The target was an alpha/beta fold hydrolase from an unclassified Paenibacillus, possibly a single domain of it.

Target sequence: MQLYETMVNNQGVYIHVAEVHRKLRNEQTSLVIIPGLSESAEDYIAIMEKLTPRHIVVITLRGRGRSDSPASGYTLEDHISDIDAAICHLELEQFVLMGYSRGVSYQLGYAVQNPERIQV

Starting nanobody, numbered sequentially along the chain: QVKLEESGGGLVQAGGSLRLSCAASGSIDSIYDVGWFRQAPGKEREFVADIGWDDGSTYYADSVKGRFTIYRDNYKNTVYLQMNSLKPEDTAVYYCNADEKYSPKDYWGQGTQVTVSS

Folding the sequences together gives this model.
Amino acid sequence: MQLYETMVNNQGVYIHVAEVHRKLRNEQTSLVIIPGLSESAEDYIAIMEKLTPRHIVVITLRGRGRSDSPASGYTLEDHISDIDAAICHLELEQFVLMGYSRGVSYQLGYAVQNPERIQV
Amino acid sequence: QVKLEESGGGLVQAGGSLRLSCAASGSIDSIYDVGWFRQAPGKEREFVADIGWDDGSTYYADSVKGRFTIYRDNYKNTVYLQMNSLKPEDTAVYYCNADEKYSPKDYWGQGTQVTVSS
């Protein structure tokens, strides 16, 4: 399994992005995952690779995991901007977006603002 | 920028073997992985195999698993695809592809023709 990780700069807040199987991005629509607070990015990638290999992206929002935890700036819009920064960095045009727990609200907010990028 | 040059294609009878080479040059430290795709006439380009540039991890399409082996020569910046037990359905132009570590950019070679006669 190849797991690549980078830190995406969102206006001074660095957002951890992990990927597997980037070469498969044109074989099947990419899956973008927004983990909840109690979940590891590696757990999702490892499980999905064993069952159905595809391009998988995991975006860890601010204040969580390996992403920056600024003292303030935790609005809905701030979280949506973290998703957008990662997506723009990766140059993903269309993808399936999945959220867990509180991440569902942030992904819905992003989808409302960017309906053309979301594949159902 | 990364440049990729494929070689090693040719005509082979079914059951035979070929080894494809993909030589990488330029900004090779920025390479995430190198893999192979193939495209038969009238078909979409399809994934064949992939190797991680730094960790050497491999992944294969089901159609080639057990017959093809991808590996890297760390001293030559060259990735090889050893193709054994070739079948007529393996006939295609084979393309090398490299993804970058820090951006979504990728790079393609020019392709090398593999023809497997029955």

All structures and effects described here were computed rather than measured, and may not reflect real binding.

As for the first mutant, p.Tyr32His/p.Tyr102Ser, the binder ended up with far better predicted binding than the starting design. In CDR1, His32 kept the tyrosine's packing against target Tyr4 and added a hydrogen bond to the backbone of target Leu3. In CDR3, Tyr102 had only grazed the target, whereas Ser102 made a backbone hydrogen bond to target His89. Binder Asp33 and Asp99 also gained hydrogen bonds to target Tyr4. Neither substitution could be credited alone, and the pair became the working design.

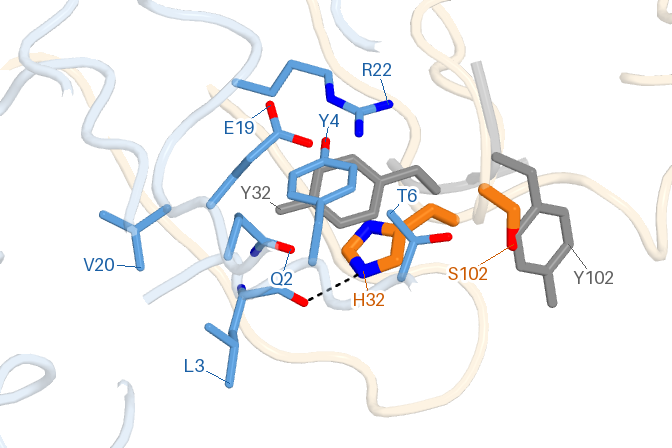
Close-up of p.Tyr32His/p.Tyr102Ser, with old side chains in gray, new ones in orange and target residues, including Leu3, Tyr4 and Thr6, in blue. The close-ups each come from a single predicted structure, whose polar contacts are dashed; only those that persist from model to model count as bonds in the text.

With p.Asp50Gln/p.Tyr59Ala in place, the binder was predicted to fall far short of the working design. In CDR2, Asp50 had rested against target Gln2 and Lys23, and Tyr59 against target His21 and Leu24. The mutant could not be docked reliably, so its contacts were unknown. Removing a negative charge beside the lysine, or most of a packing side chain, might have been responsible.

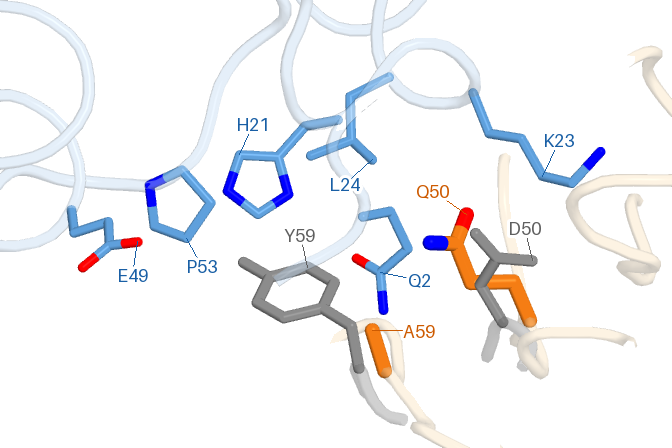
Close-up of p.Asp50Gln/p.Tyr59Ala with target Gln2, His21, Lys23 and Leu24.

The p.His32Tyr/p.Pro104Thr substitutions compromised predicted affinity. Tyr32 packed against target Gln2, Leu3 and Tyr4 and hydrogen-bonded to Gln2, but lacked the histidine's bond to the Leu3 backbone. In CDR3, Pro104 had lain against target Leu90 and Glu91, while Thr104 retained only Leu90. The broader reach of the tyrosine brought no net benefit, and the pair was dropped.

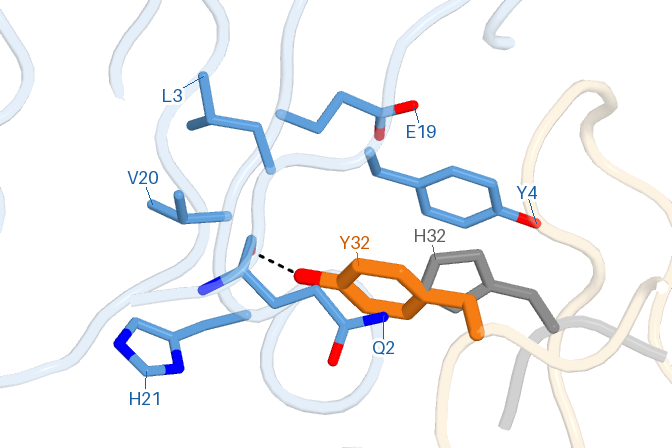
Close-up of p.His32Tyr with target Gln2, Leu3 and Tyr4.

As for p.Tyr59Leu, the binder was expected to bind about as well as before. Leucine preserved the packing against target His21 and Leu24 and also reached target Pro53. This largely nonpolar patch apparently did not require an aromatic ring or a hydroxyl. The working design kept Tyr59.

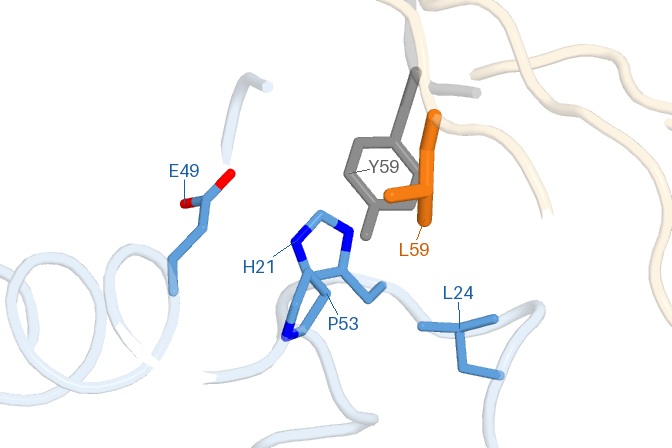
Close-up of p.Tyr59Leu with target His21, Leu24 and Pro53.

With p.Thr58Leu/p.Asp99Ser in place, the binder roughly matched the working design in the predictions. Position 58 in CDR2 stayed peripheral, with leucine merely brushing target Met1 and Gln2. Ser99 gave up the aspartate's hydrogen bond to target Tyr4 and its salt bridges to target Lys23 and Arg25, but still packed on Tyr4 and hydrogen-bonded to Lys23. Binder Asn97 gained packing on that lysine. A negative charge at position 99 thus seemed dispensable here, though the mutant was not adopted.

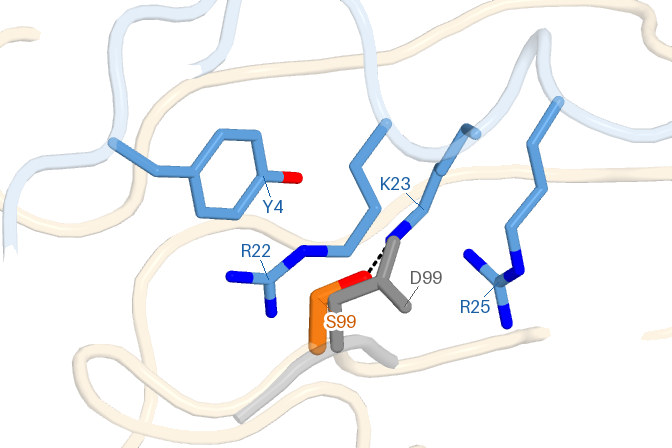
Close-up of p.Asp99Ser with target Tyr4, Lys23 and Arg25.

The p.Asp33Thr substitution boosted predicted affinity and entered the working design. Thr33 in CDR1 kept the hydrogen bond to target Tyr4, and replaced the salt bridge to target Lys23 with a backbone hydrogen bond and packing against both Lys23 and target Gln2. Binder Asp50 gained a hydrogen bond to Gln2, and binder Lys101 a backbone bond to target Arg22, although Asp99 lost its salt bridge to target Arg25. Threonine's methyl and hydroxyl groups probably suited this site better than a charge that is costly to shield from water.

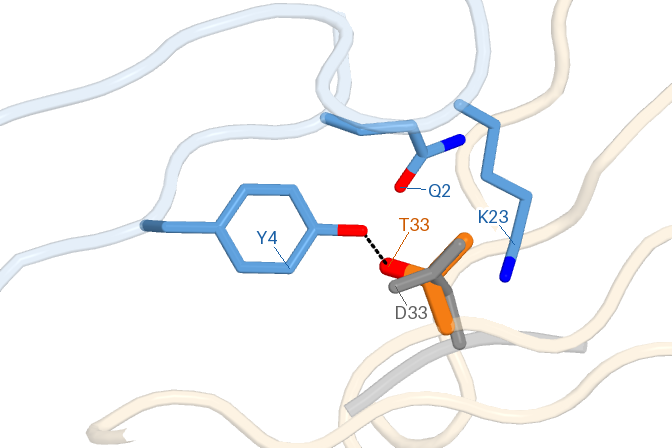
Close-up of p.Asp33Thr with target Gln2, Tyr4 and Lys23.

As for p.Tyr59Asn/p.Pro104Arg, modelled binding ended up far worse, and the mutant was discarded. Asn59 exchanged the tyrosine's packing on target His21, Leu24 and Pro53 for a hydrogen bond to His21. Arg104 formed a salt bridge with target Glu19, but no longer packed on target His89 or Glu91, and brought its positive charge close to target Arg22 and Arg25. Repulsion was a plausible cause, although the lost packing could also have contributed.

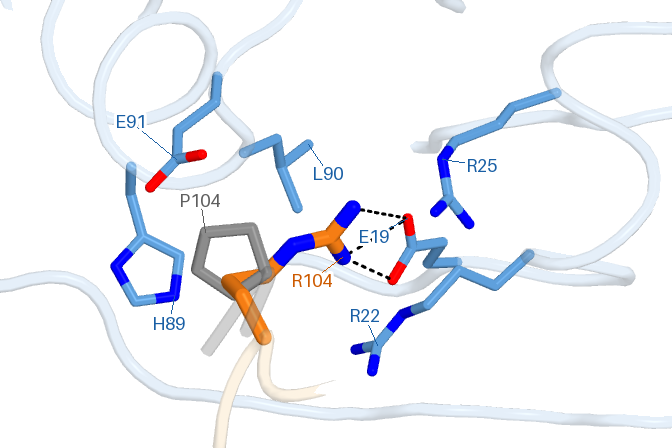
Close-up of p.Pro104Arg with target Glu19, Arg22, Arg25 and Leu90.

With p.Tyr59Asn/p.Lys101Asn in place, the binder was predicted to outbind the working design, and both substitutions were carried forward. This time Asn59 packed against target His21 and Pro53, losing only Leu24. In CDR3, Asn101 retained the backbone hydrogen bond to target Arg22 and added a bond to the backbone of target Glu5. A short amide may have fitted that strand better than lysine. Because Asn59 was tolerated here, Arg104 became the likelier cause of the preceding loss.

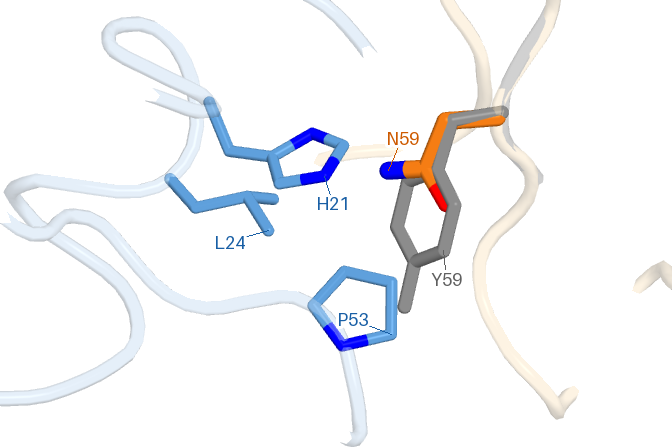
Close-up of p.Tyr59Asn with target His21, Leu24 and Pro53.

The p.Thr33Asp/p.Glu100Leu substitutions severely compromised computed affinity and were not kept. Asp33 regained its salt bridge to target Lys23 but lost the threonine's packing and backbone bond there. Leu100 in CDR3 held the same backbone bond to target Arg22 as glutamate, yet neighbouring Asn101 lost its bonds to target Glu5 and Arg22. The result agreed with the earlier preference for Thr33, though the leucine may also have unsettled the loop.

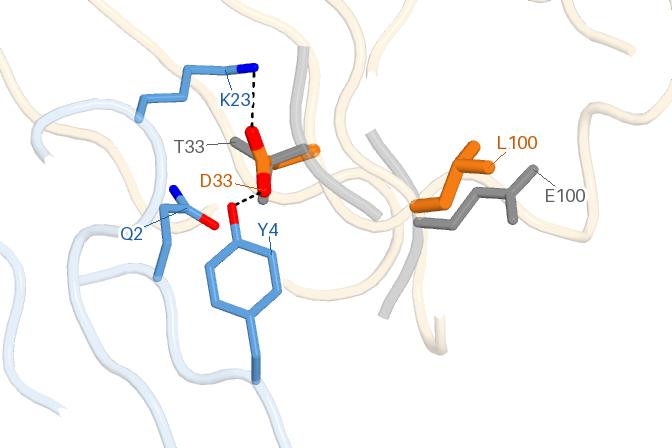
Close-up of p.Thr33Asp/p.Glu100Leu with target Gln2, Tyr4 and Lys23.

As for p.Thr33Ser/p.Asp106Ser, the binder ended up with weaker predicted binding, so the working design stood. Ser33 hydrogen-bonded to target Gln2 and kept the backbone bond to target Lys23, but lost its packing on both and its bond to target Tyr4. Binder Asp50 and Gly52 also lost their bonds to Gln2. In CDR3, Ser106 made no lasting contact where aspartate had paired with target Arg25. The missing methyl group, the missing charge or both could have accounted for the decline.

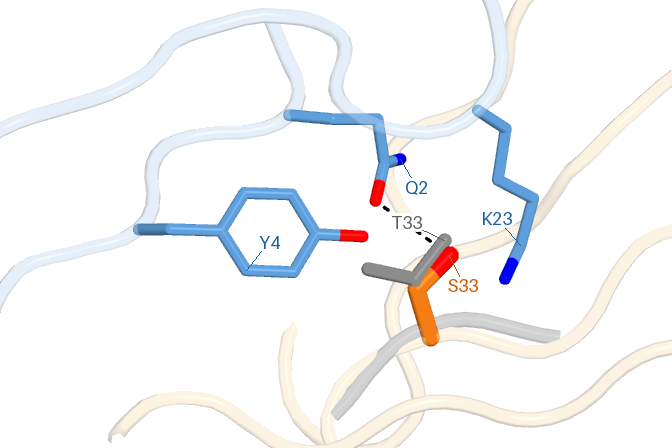
Close-up of p.Thr33Ser with target Gln2, Tyr4 and Lys23.

With p.His32Asn in place, the binder was expected to underperform the working design by a wide margin. His32 had hydrogen-bonded to the backbone of target Leu3 while packing on target Tyr4, and no dependable binding mode emerged for the mutant. Asparagine can form similar hydrogen bonds but lacks the ring that histidine and tyrosine share, which suggested that ring packing against Tyr4 mattered. His32 was retained.

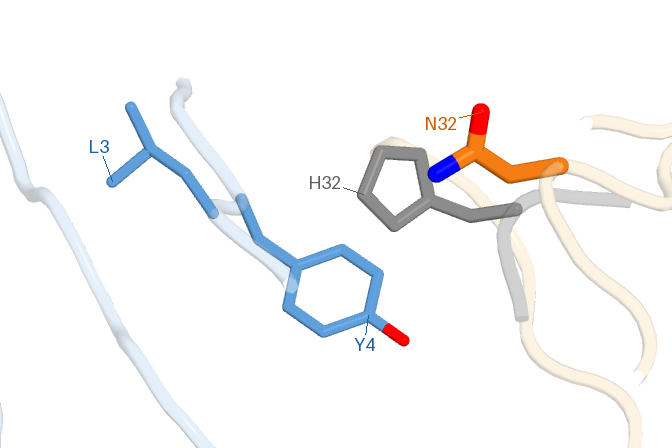
Close-up of p.His32Asn with target Leu3 and Tyr4.

The p.Asp99Glu substitution sharply reduced predicted affinity and was rejected. Asp99 had packed on and hydrogen-bonded to target Tyr4 while forming a salt bridge with target Lys23. Glutamate preserved the charge, yet its complex could not be modelled with confidence. Since serine had been tolerated in an earlier mutant, the site seemed to demand a short side chain more than a negative one.

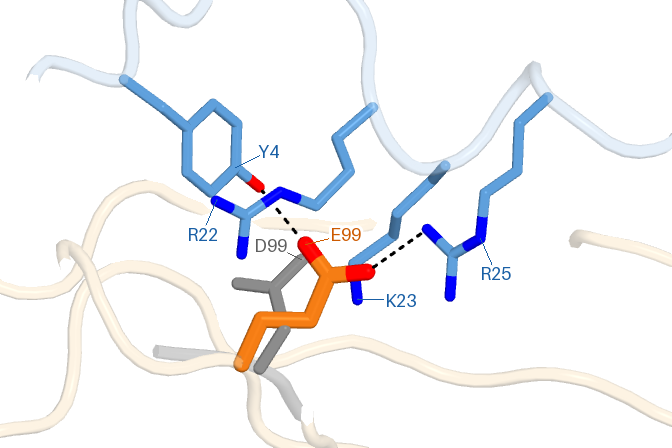
Close-up of p.Asp99Glu with target Tyr4, Arg22, Lys23 and Arg25.

As for p.Asn59Val/p.Pro104Gly, the binder fared far worse in predicted binding and was set aside. Val59 packed on target His21 and Pro53 just as asparagine had. Gly104, however, lost the proline's contact with target Leu90 and Glu91 and only skimmed target Arg22. Binder Gly52 and Ser57 lost hydrogen bonds to target Gln2, and a new salt bridge from Asp50 to target Lys23 did not compensate. Glycine was the likelier cause, as it removed packing and may have loosened CDR3.

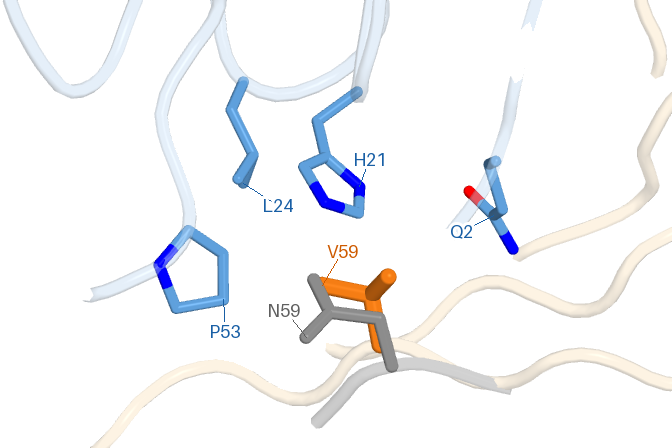
Close-up of p.Asn59Val with target His21, Leu24 and Pro53.

With p.Asn59Phe/p.Asp99Trp in place, the binder was computed to trail the working design badly. Its placement was too uncertain to show what became of the Asn59 contacts with target His21 and Pro53, or the Asp99 contacts with target Tyr4 and Lys23. Position 59 had already accommodated tyrosine, whereas position 99 had not tolerated even glutamate, so crowding by tryptophan was the more probable explanation. Neither substitution was kept.

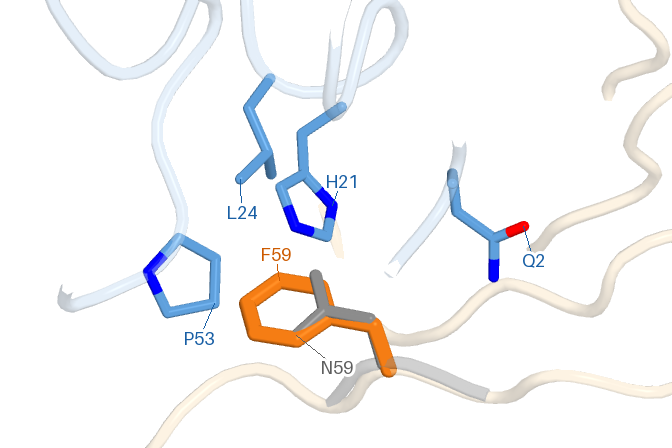
Close-up of p.Asn59Phe, laid onto the earlier design's pose, with target His21, Leu24 and Pro53.

The p.Ser57Asp/p.Pro104Gly substitutions greatly weakened predicted affinity and were discarded. Ser57 in CDR2 had hydrogen-bonded to target Gln2 through both side chain and backbone, and Pro104 had packed on target Leu90 and Glu91. No credible arrangement was found for the mutant. Gly104 had again accompanied a large loss, although aspartate might also have disturbed the bonds around Gln2.

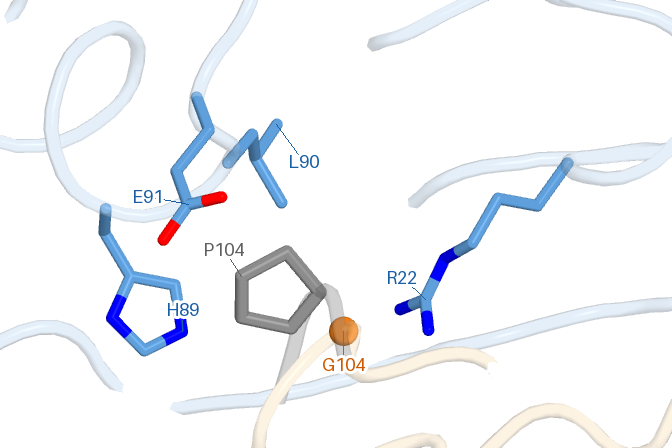
Close-up of p.Pro104Gly, laid onto the earlier design's pose, with target Arg22, Leu90 and Glu91.

As for p.Ile51Met/p.Asn101Tyr, expected binding ended up far worse, leaving the working design unchanged. Ile51 in CDR2 had made only marginal contact with target Gln2, while Asn101 had bonded to the target Glu5 backbone and to Arg22. The mutant's position on the target remained unresolved. A bulky ring may not have fitted in place of the amide, but an effect of methionine on the nanobody's own packing could not be excluded.

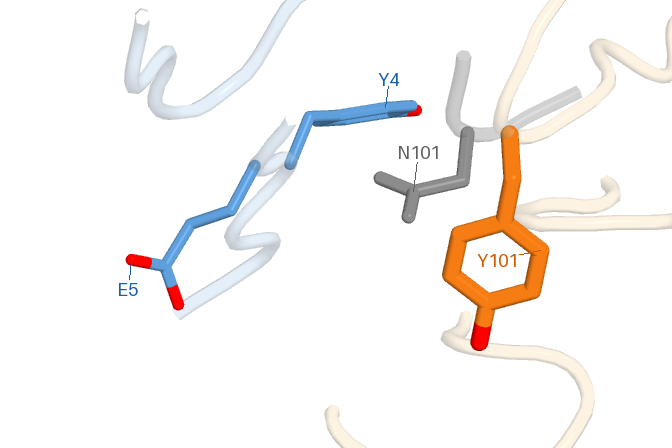
Close-up of p.Asn101Tyr, laid onto the earlier design's pose, with target Tyr4 and Glu5.

With p.Asn59Tyr/p.Ser103Thr in place, the binder was predicted to perform about level with the working design, and it was not adopted. Tyr59 restored packing on target Leu24 alongside His21 and Pro53. Thr103 in CDR3 kept the serine's backbone bond to target Arg22, while binder Ser102 lost a hydrogen bond to target Thr6. The neutral result hinted that the earlier gain from p.Tyr59Asn/p.Lys101Asn owed more to position 101, although no mutant isolated it.

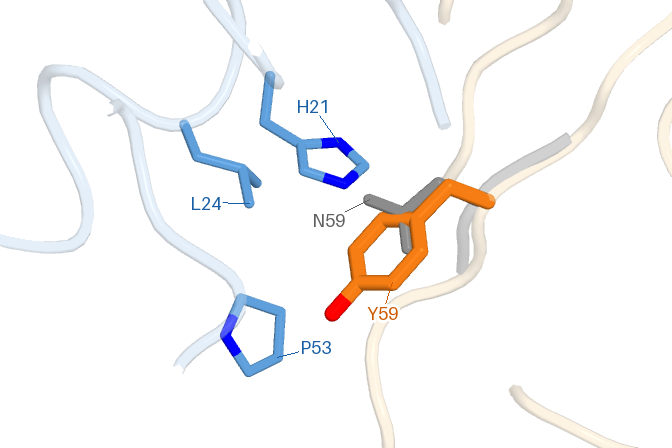
Close-up of p.Asn59Tyr with target His21, Leu24 and Pro53.

The p.Gly52Ser/p.Asn101Trp substitutions caused a large fall in modelled affinity and were not retained. Gly52 in CDR2 had made a backbone hydrogen bond to target Gln2, and Asn101 had engaged target Glu5 and Arg22. The mutant gave no trustworthy complex. As with tyrosine, a large ring at position 101 may have clashed, though adding a side chain at position 52 could equally have crowded Gln2.

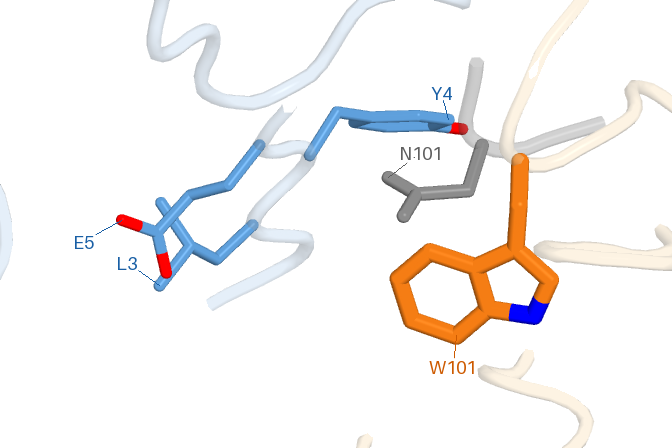
Close-up of p.Asn101Trp, laid onto the earlier design's pose, with target Leu3, Tyr4 and Glu5.

The best design overall carried p.Tyr32His/p.Asp33Thr/p.Tyr59Asn/p.Lys101Asn/p.Tyr102Ser. It was predicted to bind far better than the starting nanobody, and its interface was modelled with confidence.

Final sequence: QVKLEESGGGLVQAGGSLRLSCAASGSIDSIHTVGWFRQAPGKEREFVADIGWDDGSTNYADSVKGRFTIYRDNYKNTVYLQMNSLKPEDTAVYYCNADENSSPKDYWGQGTQVTVSS

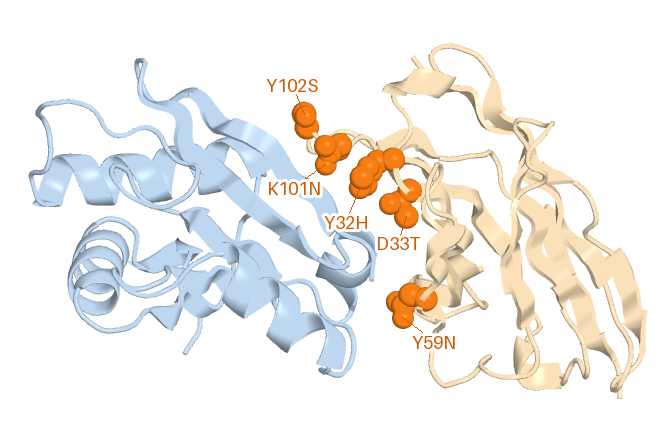
The whole final complex, with the target in pale blue, the binder in pale orange and side chains that differ from the start as orange spheres.

The predictions favored a close fit of mostly compact, polar side chains around target Gln2 to Thr6, Arg22 and Lys23. The clearest preferences were for a ring at binder position 32 against target Tyr4, ideally histidine, for threonine at 33, and for a short residue such as aspartate or serine at 99. Binder Phe37, Phe47, Asp50 and Asn97 helped surround target Lys23, while Asp50, Gly52 and Ser57 held target Gln2. From paired substitutions only, the predictions also favored Asn101 and Ser102 for hydrogen bonding, Pro104 against target Leu90 and Glu91, and Asp106 opposite target Arg25. Position 59 was permissive, accepting tyrosine, leucine or asparagine.

The predictions disfavored longer side chains at binder position 99, large aromatics at 101, loss of the ring at 32 and replacement of Pro104, including by a positive charge near the target's arginines. Despite the basic character of this surface, additional salt bridges did not reliably improve predicted binding, and side-chain size and hydrogen-bond geometry appeared to count for more.